# Reading side-chain changes in a minibinder against an RNA-processing protein

The target, an RNA-processing protein or possibly one domain of it: MFEYKLKIPKARVNVLIGKEGRDKKRIEEELNVKIEIKGNEITIKGEDSLNSWTAQRIVKAIARGFSPQVALLLKNENYVFDLLDIKDWVGRSKKALVRLKGRVIGREGKAKKTIEEMCNVHISIYGKTIAIIGKAYNVDLARKAIVRLLEGAKHSTVYRMLEKNRRKLKMSDLSW

The starting design, a 64-residue minibinder: RLTKRERYKKRYKYFFFFQFLFKLLKKFKKRFSKSGDKEVKEIIEEFLEQFLKFADEFEDFKLQ

Here is the predicted structure of the unmutated complex.
Amino acid sequence: MFEYKLKIPKARVNVLIGKEGRDKKRIEEELNVKIEIKGNEITIKGEDSLNSWTAQRIVKAIARGFSPQVALLLKNENYVFDLLDIKDWVGRSKKALVRLKGRVIGREGKAKKTIEEMCNVHISIYGKTIAIIGKAYNVDLARKAIVRLLEGAKHSTVYRMLEKNRRKLKMSDLSW
Amino acid sequence: RLTKRERYKKRYKYFFFFQFLFKLLKKFKKRFSKSGDKEVKEIIEEFLEQFLKFADEFEDFKLQ
């Protein structure tokens, strides 16, 4: 028996549950776990170590702003979840936090969308975190792009870096 | 003394190695899940459990 306990933002609890409990039930069925919810405390119990661990990763992804559908990609062994804490770059400055989030999102969300499209990843900016779901090589490249933006690099410089590496991303999708 | 930012950078130095090892452990678990050799299955499960604990410790982050 394996057990994971975690707290998630209260605003994300209903997203985890889903309409008529649909999303919680799907996670439980696909990973053969039981998810117990008490307020914002989530307890995950299962008989398999890997499945139980994977279920807690899925719940973490939902907690950081991903839809259950995107979070369930983590059931696939090729997909990884990576989490950045923006506070590591700004400390306690709320003004700096808002500014750096704005750089990563971009006007009308275009910077975020561009990185998602170029790297073939899903990105969620929620509270003080930036989360990435995708295949390992794609996630690593997306993380490097985001860190460059957090460090103050121009968007054009970051996009050129991503374009330079685009051939490698396409090769990683080919069967050899 | 390392800041959180420097620790994140140091953590990702080994990102692909950890992904490789994780995939390898999953392959062994899957391949030997039908094995009658109880000792081999237990060893693989023990390594996987320690690896998952290790992965969680480096990603320990409050979600609230």
């Amino acid at each position: 028996m394996f057990e994971y306990k975690l707290k998630i933002p209260k605003a994300r609890v209903n997203v985890l549950i889903g309409k008529e409990g649909r999303d919680k039930k799907r996670i439980e069925e696909e990973l053969n776990v039981k998810i117990e919810i008490k307020g914002n405390e989530i307890t995950i119990k299962g008989e398999d170590s890997l499945n139980s661990w994977t279920a807690q990763r899925i719940v973490k992804a939902i907690a950081r702003g991903f839809s259950p559908q995107v979070a369930l990609l983590l059931k696939n062994e090729n997909y990884v979840f990576d989490l950045l804490d923006i506070k590591d770059w700004v400390g306690r400055s709320k003004k700096a936090l808002v500014r750096l989030k704005g750089r990563v999102i971009g006007r009308e969300g275009k910077a975020k969308k561009t990185i998602e499209e170029m790297c073939n990843v899903h990105i969620s900016i929620y509270g003080k975190t930036i989360a990435i779901i995708g295949k390992a090589y794609n996630v690593d490249l997306a993380r490097k792009a985001i860190v460059r933006l957090l460090e103050g690099a121009k968007h054009s410089t970051v996009y050129r870096m991503l374009e330079k590496n685009r051939r490698k991303l396409k090769m990683s999708d080919l069967s050899w | 003394r390392l800041t959180k930012r420097e620790r994140y950078k140091k953590r990702y130095k080994y990102f692909f190695f950890f992904q490789f090892l994780f995939k390898l452990l999953k392959k062994f678990k899957k391949r030997f899940s039908k094995s009658g050799d109880k000792e081999v299955k237990e060893i693989i499960e023990e390594f996987l459990e320690q690896f998952l604990k290790f992965a969680d410790e480096f990603e320990d982050f409050k979600l609230q």

The binder lays two helices across a site made of target helices, strands and loops. Its first helix runs from target Asp88 and Glu151, past Asp82, Val80 and the helical stretch from Ala136 to Arg143, to Leu50, Trp53 and Asp48. The second returns past target Ser49, Phe2 and Trp53 toward Gln56, Arg57 and Lys60. The site thus mixes exposed hydrophobic side chains with plenty of charge.

Every structure and outcome here is a computed prediction, with no laboratory measurement behind it. Each candidate makes one change to the current lead, which at first is the starting design.

## Phe22Ile

Versus the current lead, Phe22Ile is predicted to bind worse. Binder Phe22, in the first helix, lies against both Leu50 and Trp53 of the target. Isoleucine keeps the tryptophan but loses the leucine, probably because a short, branched side chain cannot cover as much as a ring. Gains elsewhere, including a salt bridge from binder Lys26 to target Glu77, do not compensate, and Phe22 stays.

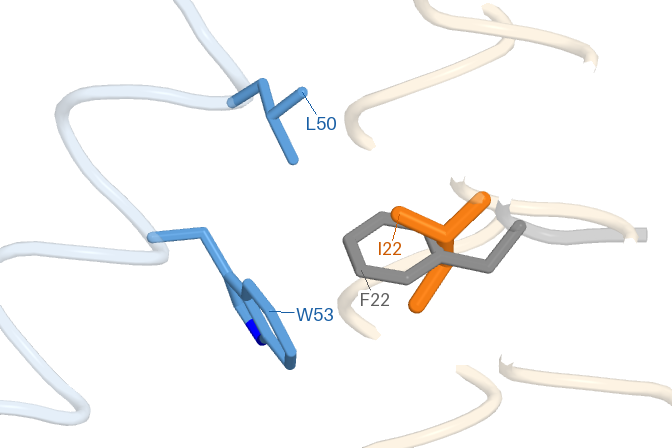
Phe22Ile beside target Leu50 and Trp53, with the old side chain gray, the new one orange and target residues blue. These views use one predicted model apiece and draw its polar contacts as dashes; only those that persist from model to model count as bonds in the text.

## Glu49Gly

The bottom line on Glu49Gly is poorer predicted binding. Glu49, in the binder's second helix, rests against target Phe2, a reminder that a charged residue can also supply packing surface. Glycine only grazes target Phe2 and Ser49. The lost surface is a likely cost, and glycine also tends to loosen a helix. The change is dropped.

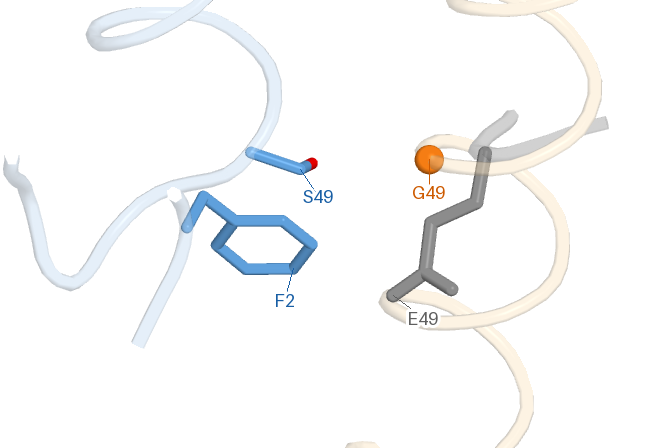
Glu49Gly with target Phe2 and Ser49.

## Phe16Leu

When Phe16Leu is modeled, the complex is greatly destabilized. Binder Phe16 sits in the first helix against target Ala136, Tyr137 and Asp140. With leucine, the binder can no longer be placed reliably, so there are no new contacts to read. Since leucine is hydrophobic too, I infer that this patch needs the breadth or flatness of the ring. The lead keeps Phe16.

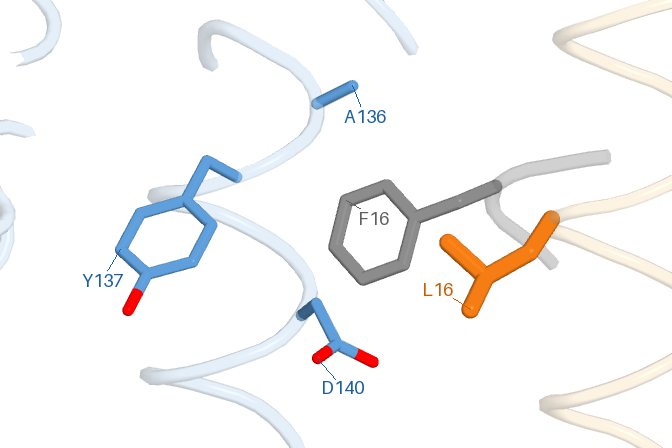
Phe16Leu laid onto the earlier design's pose, with target Ala136, Tyr137 and Asp140.

## Leu52Asp

Predicted binding after Leu52Asp is much weaker. Leu52, on the binder's second helix, meets target Trp53, the same residue that binder Phe22 reaches from the first. The aspartate candidate has no well-defined bound arrangement. A short carboxylate is a poor partner for this hydrophobic surface and is costly to take out of water, though this change alone cannot separate added charge from lost bulk. Leucine stays.

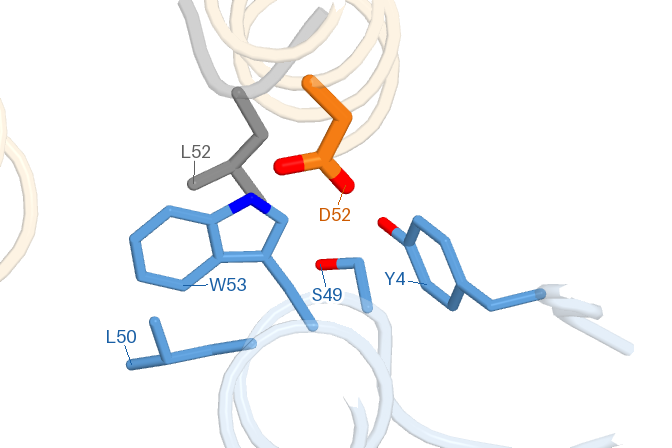
Leu52Asp laid onto the earlier design's pose, with target Tyr4, Ser49, Leu50 and Trp53.

## Lys29Arg

The sequence containing Lys29Arg is predicted to bind the target more tightly. Binder Lys29, late in the first helix, forms a salt bridge with target Asp48 and leans on target Leu50. Arginine keeps the bridge and gives up the leucine contact, while binder Leu52 now reaches Leu50. Binder Glu45 also stops sitting close to the like charge of Asp48.

A guanidinium group can pair well with a carboxylate, and either that or the rearrangement around it could account for the gain. This candidate becomes the current lead.

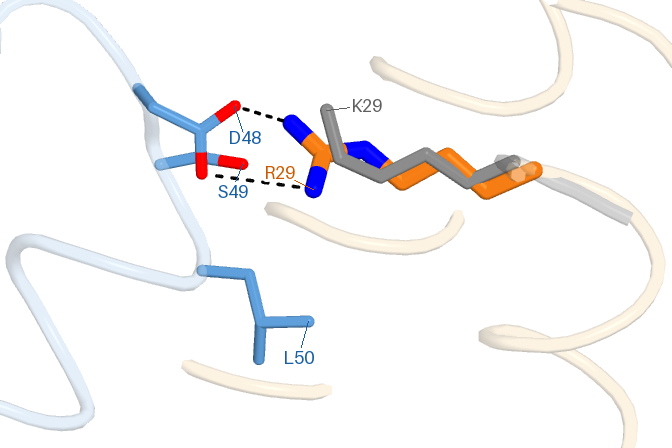
Lys29Arg with target Asp48, Ser49 and Leu50.

## Lys9Glu

Against the current lead, Lys9Glu is predicted to bind about equally well. Position 9 is in the binder's first helix, and neither lysine nor glutamate holds a lasting contact with the target there. Neighboring binder Tyr8 picks up target Trp89, to no clear benefit. The charge reversal is tolerated in this background but is not carried forward.

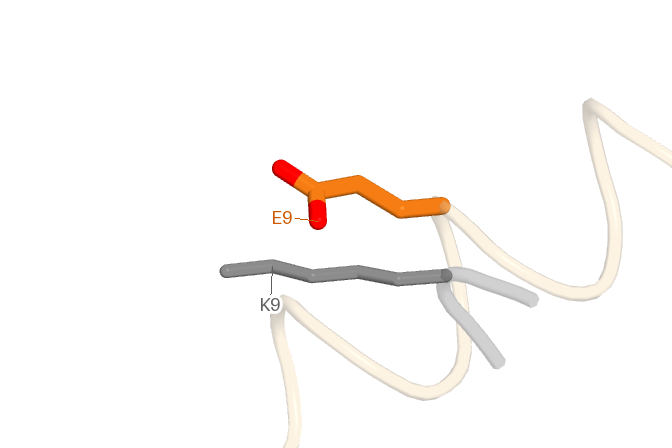
Lys9Glu, with no target residue near enough to draw.

## Tyr12Glu

For Tyr12Glu, the bottom line is that predicted binding is essentially unaffected. In this lead, binder Tyr12 lies along target Arg143, without the hydrogen bond to target Asp82 seen in the starting design. Glutamate merely brushes target Arg143 and Lys144, although their positive charge may make it acceptable.

Elsewhere, binder Arg11 gains a salt bridge to Asp82 and binder Phe15 reaches target Val80 and Val139. Binder Lys23 loses its hydrogen bond to target Asn78, and binder Leu52 leaves target Leu50. These shifts may roughly cancel, and Tyr12 is retained.

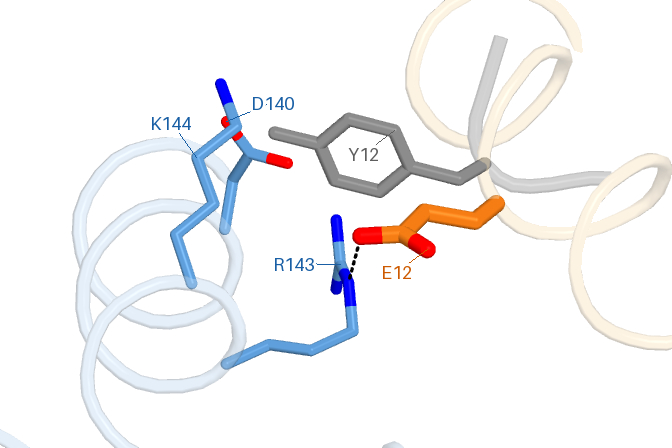
Tyr12Glu with target Asp140, Arg143 and Lys144.

## Leu52Ala

Modeling Leu52Ala gives a severely destabilized complex. Binder Leu52 touches both target Leu50 and Trp53 in the current lead, and with alanine the prediction cannot settle on how the binder docks. Alanine is uncharged and favors helices, so charge alone is unlikely to explain the earlier aspartate result. Both replacements remove hydrophobic bulk, which appears to be what this position supplies. The lead is unchanged.

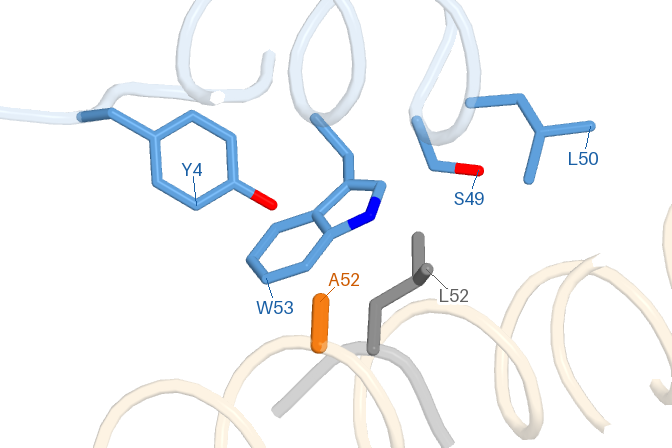
Leu52Ala with target Tyr4, Ser49, Leu50 and Trp53.

## Phe22Leu

Binding after Phe22Leu is expected to be weaker. Like isoleucine, leucine at binder position 22 holds on to target Trp53 and lets go of target Leu50. Binder Phe15 adds contacts with target Val80 and Val139, without rescuing the candidate. Two differently branched side chains lose the same partner, which suggests that the ring is what spans the pair. Phenylalanine remains.

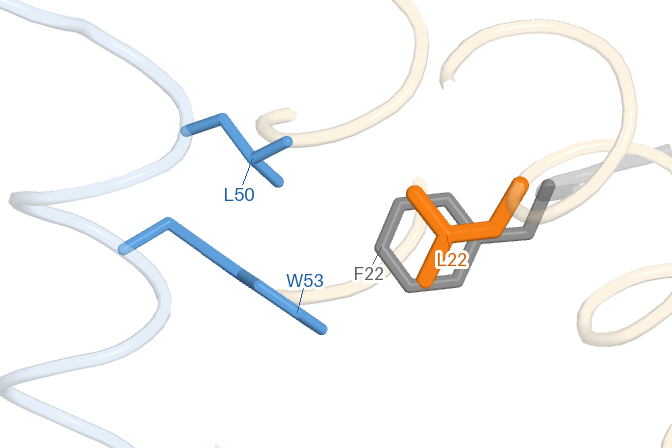
Phe22Leu with target Leu50 and Trp53.

## Glu49Tyr

The sequence containing Glu49Tyr is predicted to bind far more loosely. Locally, it looks richer: where binder Glu49 rests on target Phe2, tyrosine meets both Phe2 and Tyr4 and hydrogen-bonds to the backbone of target Glu3. However, binder Glu45 is again close to target Asp48, and binder Lys23 loses target Asn78. Binder Lys26 and Arg29 gain contacts with target Glu77 and Leu50, respectively.

The large ring may shift the helix unfavorably, but the contacts do not fully explain so big a loss. With glycine also faring worse, glutamate's intermediate size or its charge seems to suit the position, and it stays.

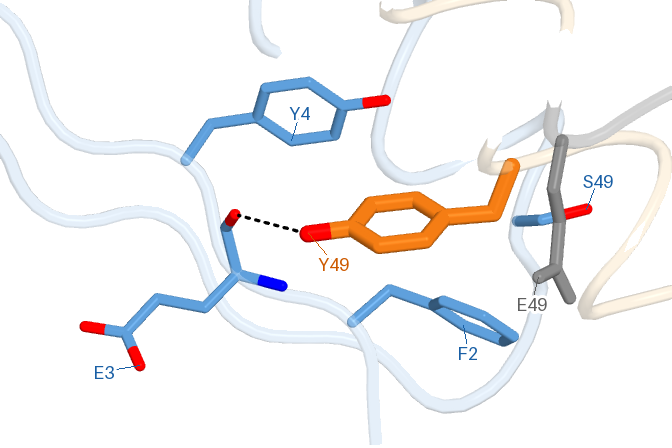
Glu49Tyr with target Phe2, Glu3, Tyr4 and Ser49.

## Lys62Tyr

Compared with the current lead, Lys62Tyr binds better in the prediction. Lys62, near the end of the binder's second helix, lies against target Leu83 and hydrogen-bonds to its backbone. Tyrosine gives up both interactions and makes only glancing contact with target Asp88. Meanwhile, binder Arg11 regains its salt bridge to target Asp82.

The tyrosine's own contacts do not explain the improvement. Perhaps removing the lysine lets Arg11 settle against that strand. The candidate becomes the current lead, carrying Lys29Arg + Lys62Tyr.

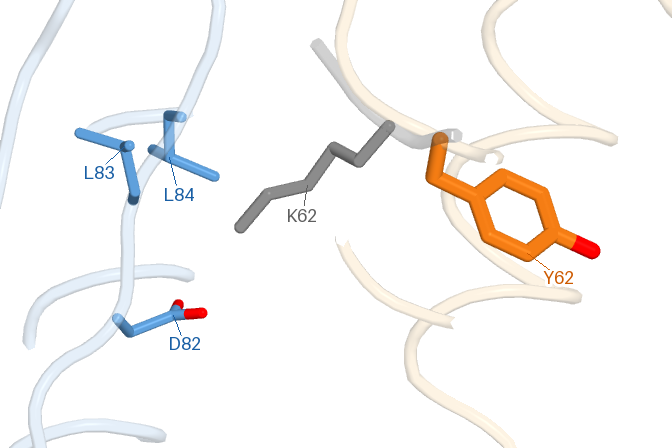
Lys62Tyr with target Asp82, Leu83 and Leu84.

## Glu42Ala

The bottom line on Glu42Ala is little or no difference in predicted binding. This position in the binder's second helix has no persistent target partner with either side chain, and alanine is comfortable in a helix. Binder Tyr8 gains a contact with target Trp89, again without a clear effect. The lead keeps Glu42.

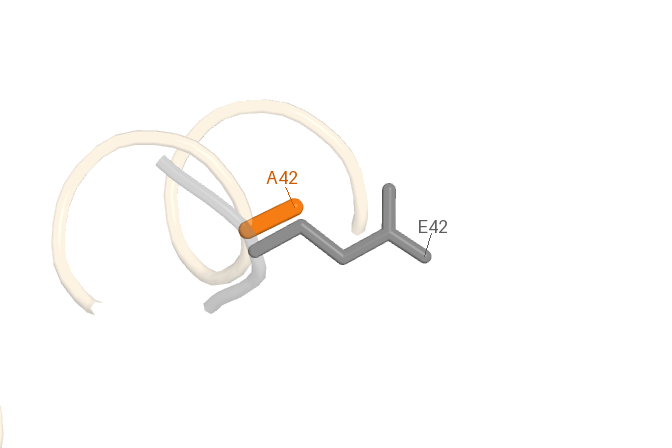
Glu42Ala, with no target residue within drawing range.

## Phe22Leu in the Tyr62 background

When Phe22Leu is modeled on this lead, the complex is strongly destabilized. Binder position 22 once more keeps target Trp53 and loses target Leu50. This time the disturbance extends along the helix, as binder Tyr12 loses its hydrogen bond to target Asp82 and its packing against Asp82 and Leu84. That may be why the penalty is larger, and it suggests that Phe22 helps seat the whole helix. The change is again discarded.

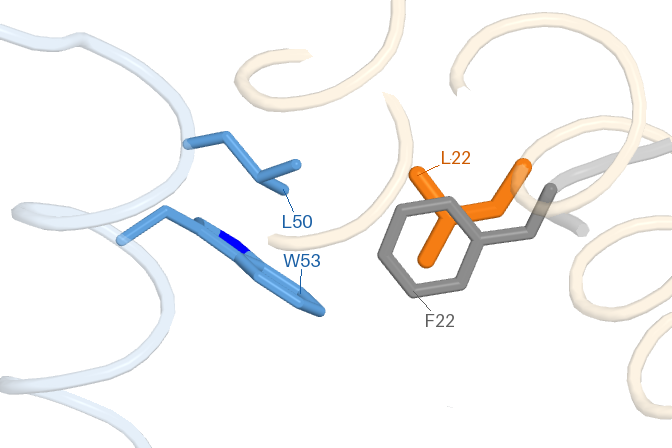
Phe22Leu in the Tyr62 background, with target Leu50 and Trp53.

## Glu59Gln

Computed binding after Glu59Gln is far weaker. Glu59, in the binder's second helix, forms salt bridges with target Arg57 and Lys60. Glutamine has nearly the same shape but no charge, and it manages only a hydrogen bond to Arg57. With size held almost constant, the reasonable inference is that this basic patch needs a negative partner. Glu59 is kept.

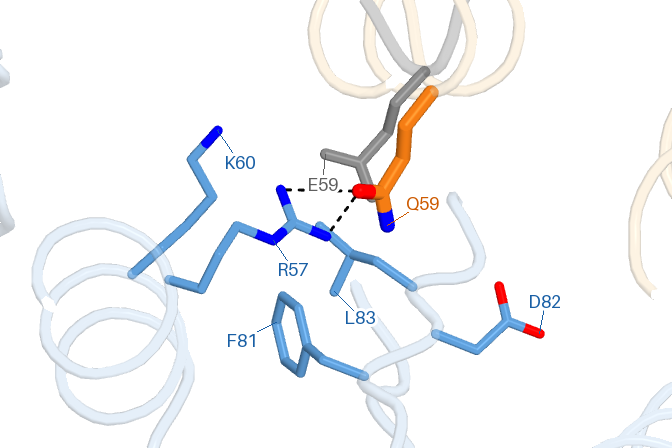
Glu59Gln with target Arg57, Lys60, Phe81, Asp82 and Leu83.

## Lys9Glu in the Tyr62 background

The sequence containing Lys9Glu is now predicted to bind much more loosely than the current lead. Binder position 9 still has no regular target contact, before or after. Binder Lys4 even gains a hydrogen bond to the backbone of target Asp88, and binder Tyr8 reaches target Leu84.

These contacts do not account for the loss. The same change was neutral earlier, so tolerance in one background is no guarantee in the next. Lys9 stays.

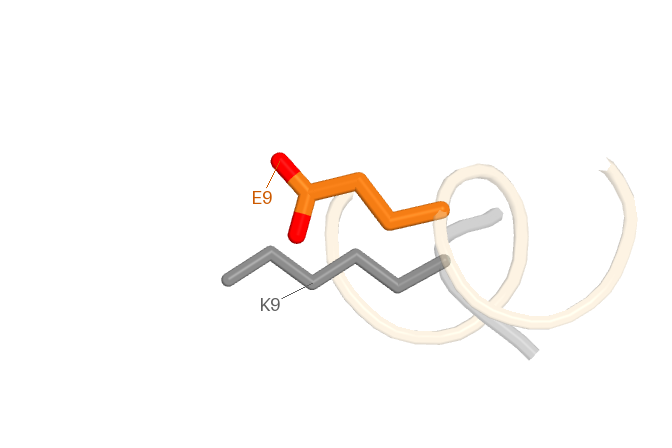
Lys9Glu in the Tyr62 background, with no target residue close enough to show.

## Tyr12Phe

Versus the current lead, Tyr12Phe is expected to bind worse. Binder Tyr12 here hydrogen-bonds to target Asp82 and lies against Asp82, Leu84 and Arg143. Phenylalanine, lacking the hydroxyl, keeps the latter two and loses Asp82 altogether. Binder Tyr8 also moves from target Arg143 and Val147 to Asp88, while binder Phe15 gains target Val139.

The hydroxyl probably helps hold this end of the helix in place. That fits the neutral Tyr12Glu result, which came in a lead where Tyr12 had no such hydrogen bond to lose. Tyrosine is retained.

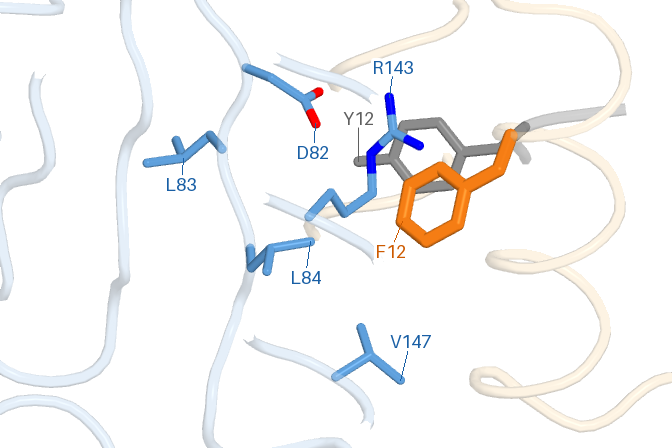
Tyr12Phe with target Asp82, Leu83, Leu84, Arg143 and Val147.

## Ala55Met

For Ala55Met, the bottom line is improved predicted binding. Ala55, about a turn beyond Leu52 in the binder's second helix, makes no sustained contact with the target. Methionine reaches target Trp53, joining binder Phe22 and Leu52 around it. A long, flexible, sulfur-containing side chain fits readily against an aromatic ring, and the added hydrophobic cover is the likely source of the gain. The change is carried forward.

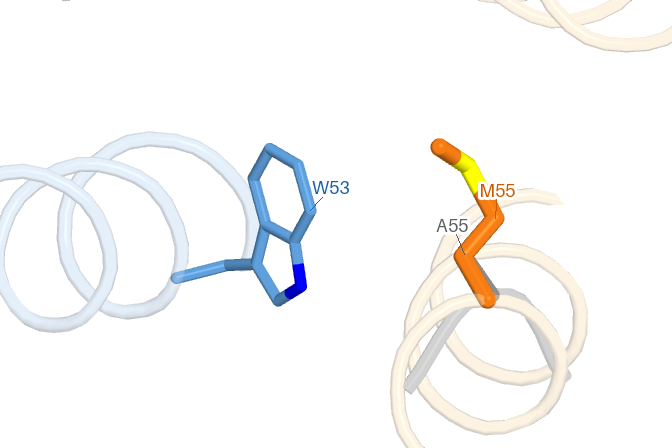
Ala55Met with target Trp53.

## The resulting design

The best design overall carries Lys29Arg + Ala55Met + Lys62Tyr. It is predicted to bind far better than the starting design, and its interface is modeled with confidence.

Its sequence: RLTKRERYKKRYKYFFFFQFLFKLLKKFRKRFSKSGDKEVKEIIEEFLEQFLKFMDEFEDFYLQ

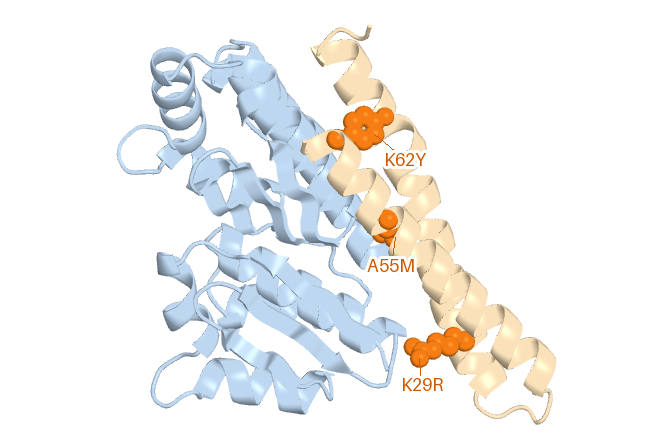
The whole final complex, with the target pale blue, the binder pale orange and the side chains that differ from the start as orange spheres.

## What this target wants from a binder

The predictions favor generous hydrophobic cover of target Leu50 and Trp53. Binder Phe22 and Leu52 each touch both residues, and Met55 adds to the packing on the tryptophan. A second patch, at target Ala136, Tyr137 and Asp140, favors the aromatic ring of binder Phe16.

Around these patches, they favor matched polar partners: an acid at binder position 59 for target Arg57 and Lys60, arginine at 29 for target Asp48, and tyrosine at 12 where its hydroxyl can reach target Asp82. Glutamate is the best of the side chains tried at binder position 49, beside target Phe2. Tyrosine is preferred to lysine at 62, possibly by letting binder Arg11 pair with Asp82.

They argue against aliphatic substitutes for the rings at binder positions 16 and 22, shrinking Leu52, neutralizing Glu59, and putting glycine or tyrosine at 49. Positions away from the target still need care: Glu42Ala is tolerated, but Lys9Glu carries a large predicted penalty in one background. Extra contacts alone do not promise tighter predicted binding, so each change is best judged across the whole interface of the design that receives it.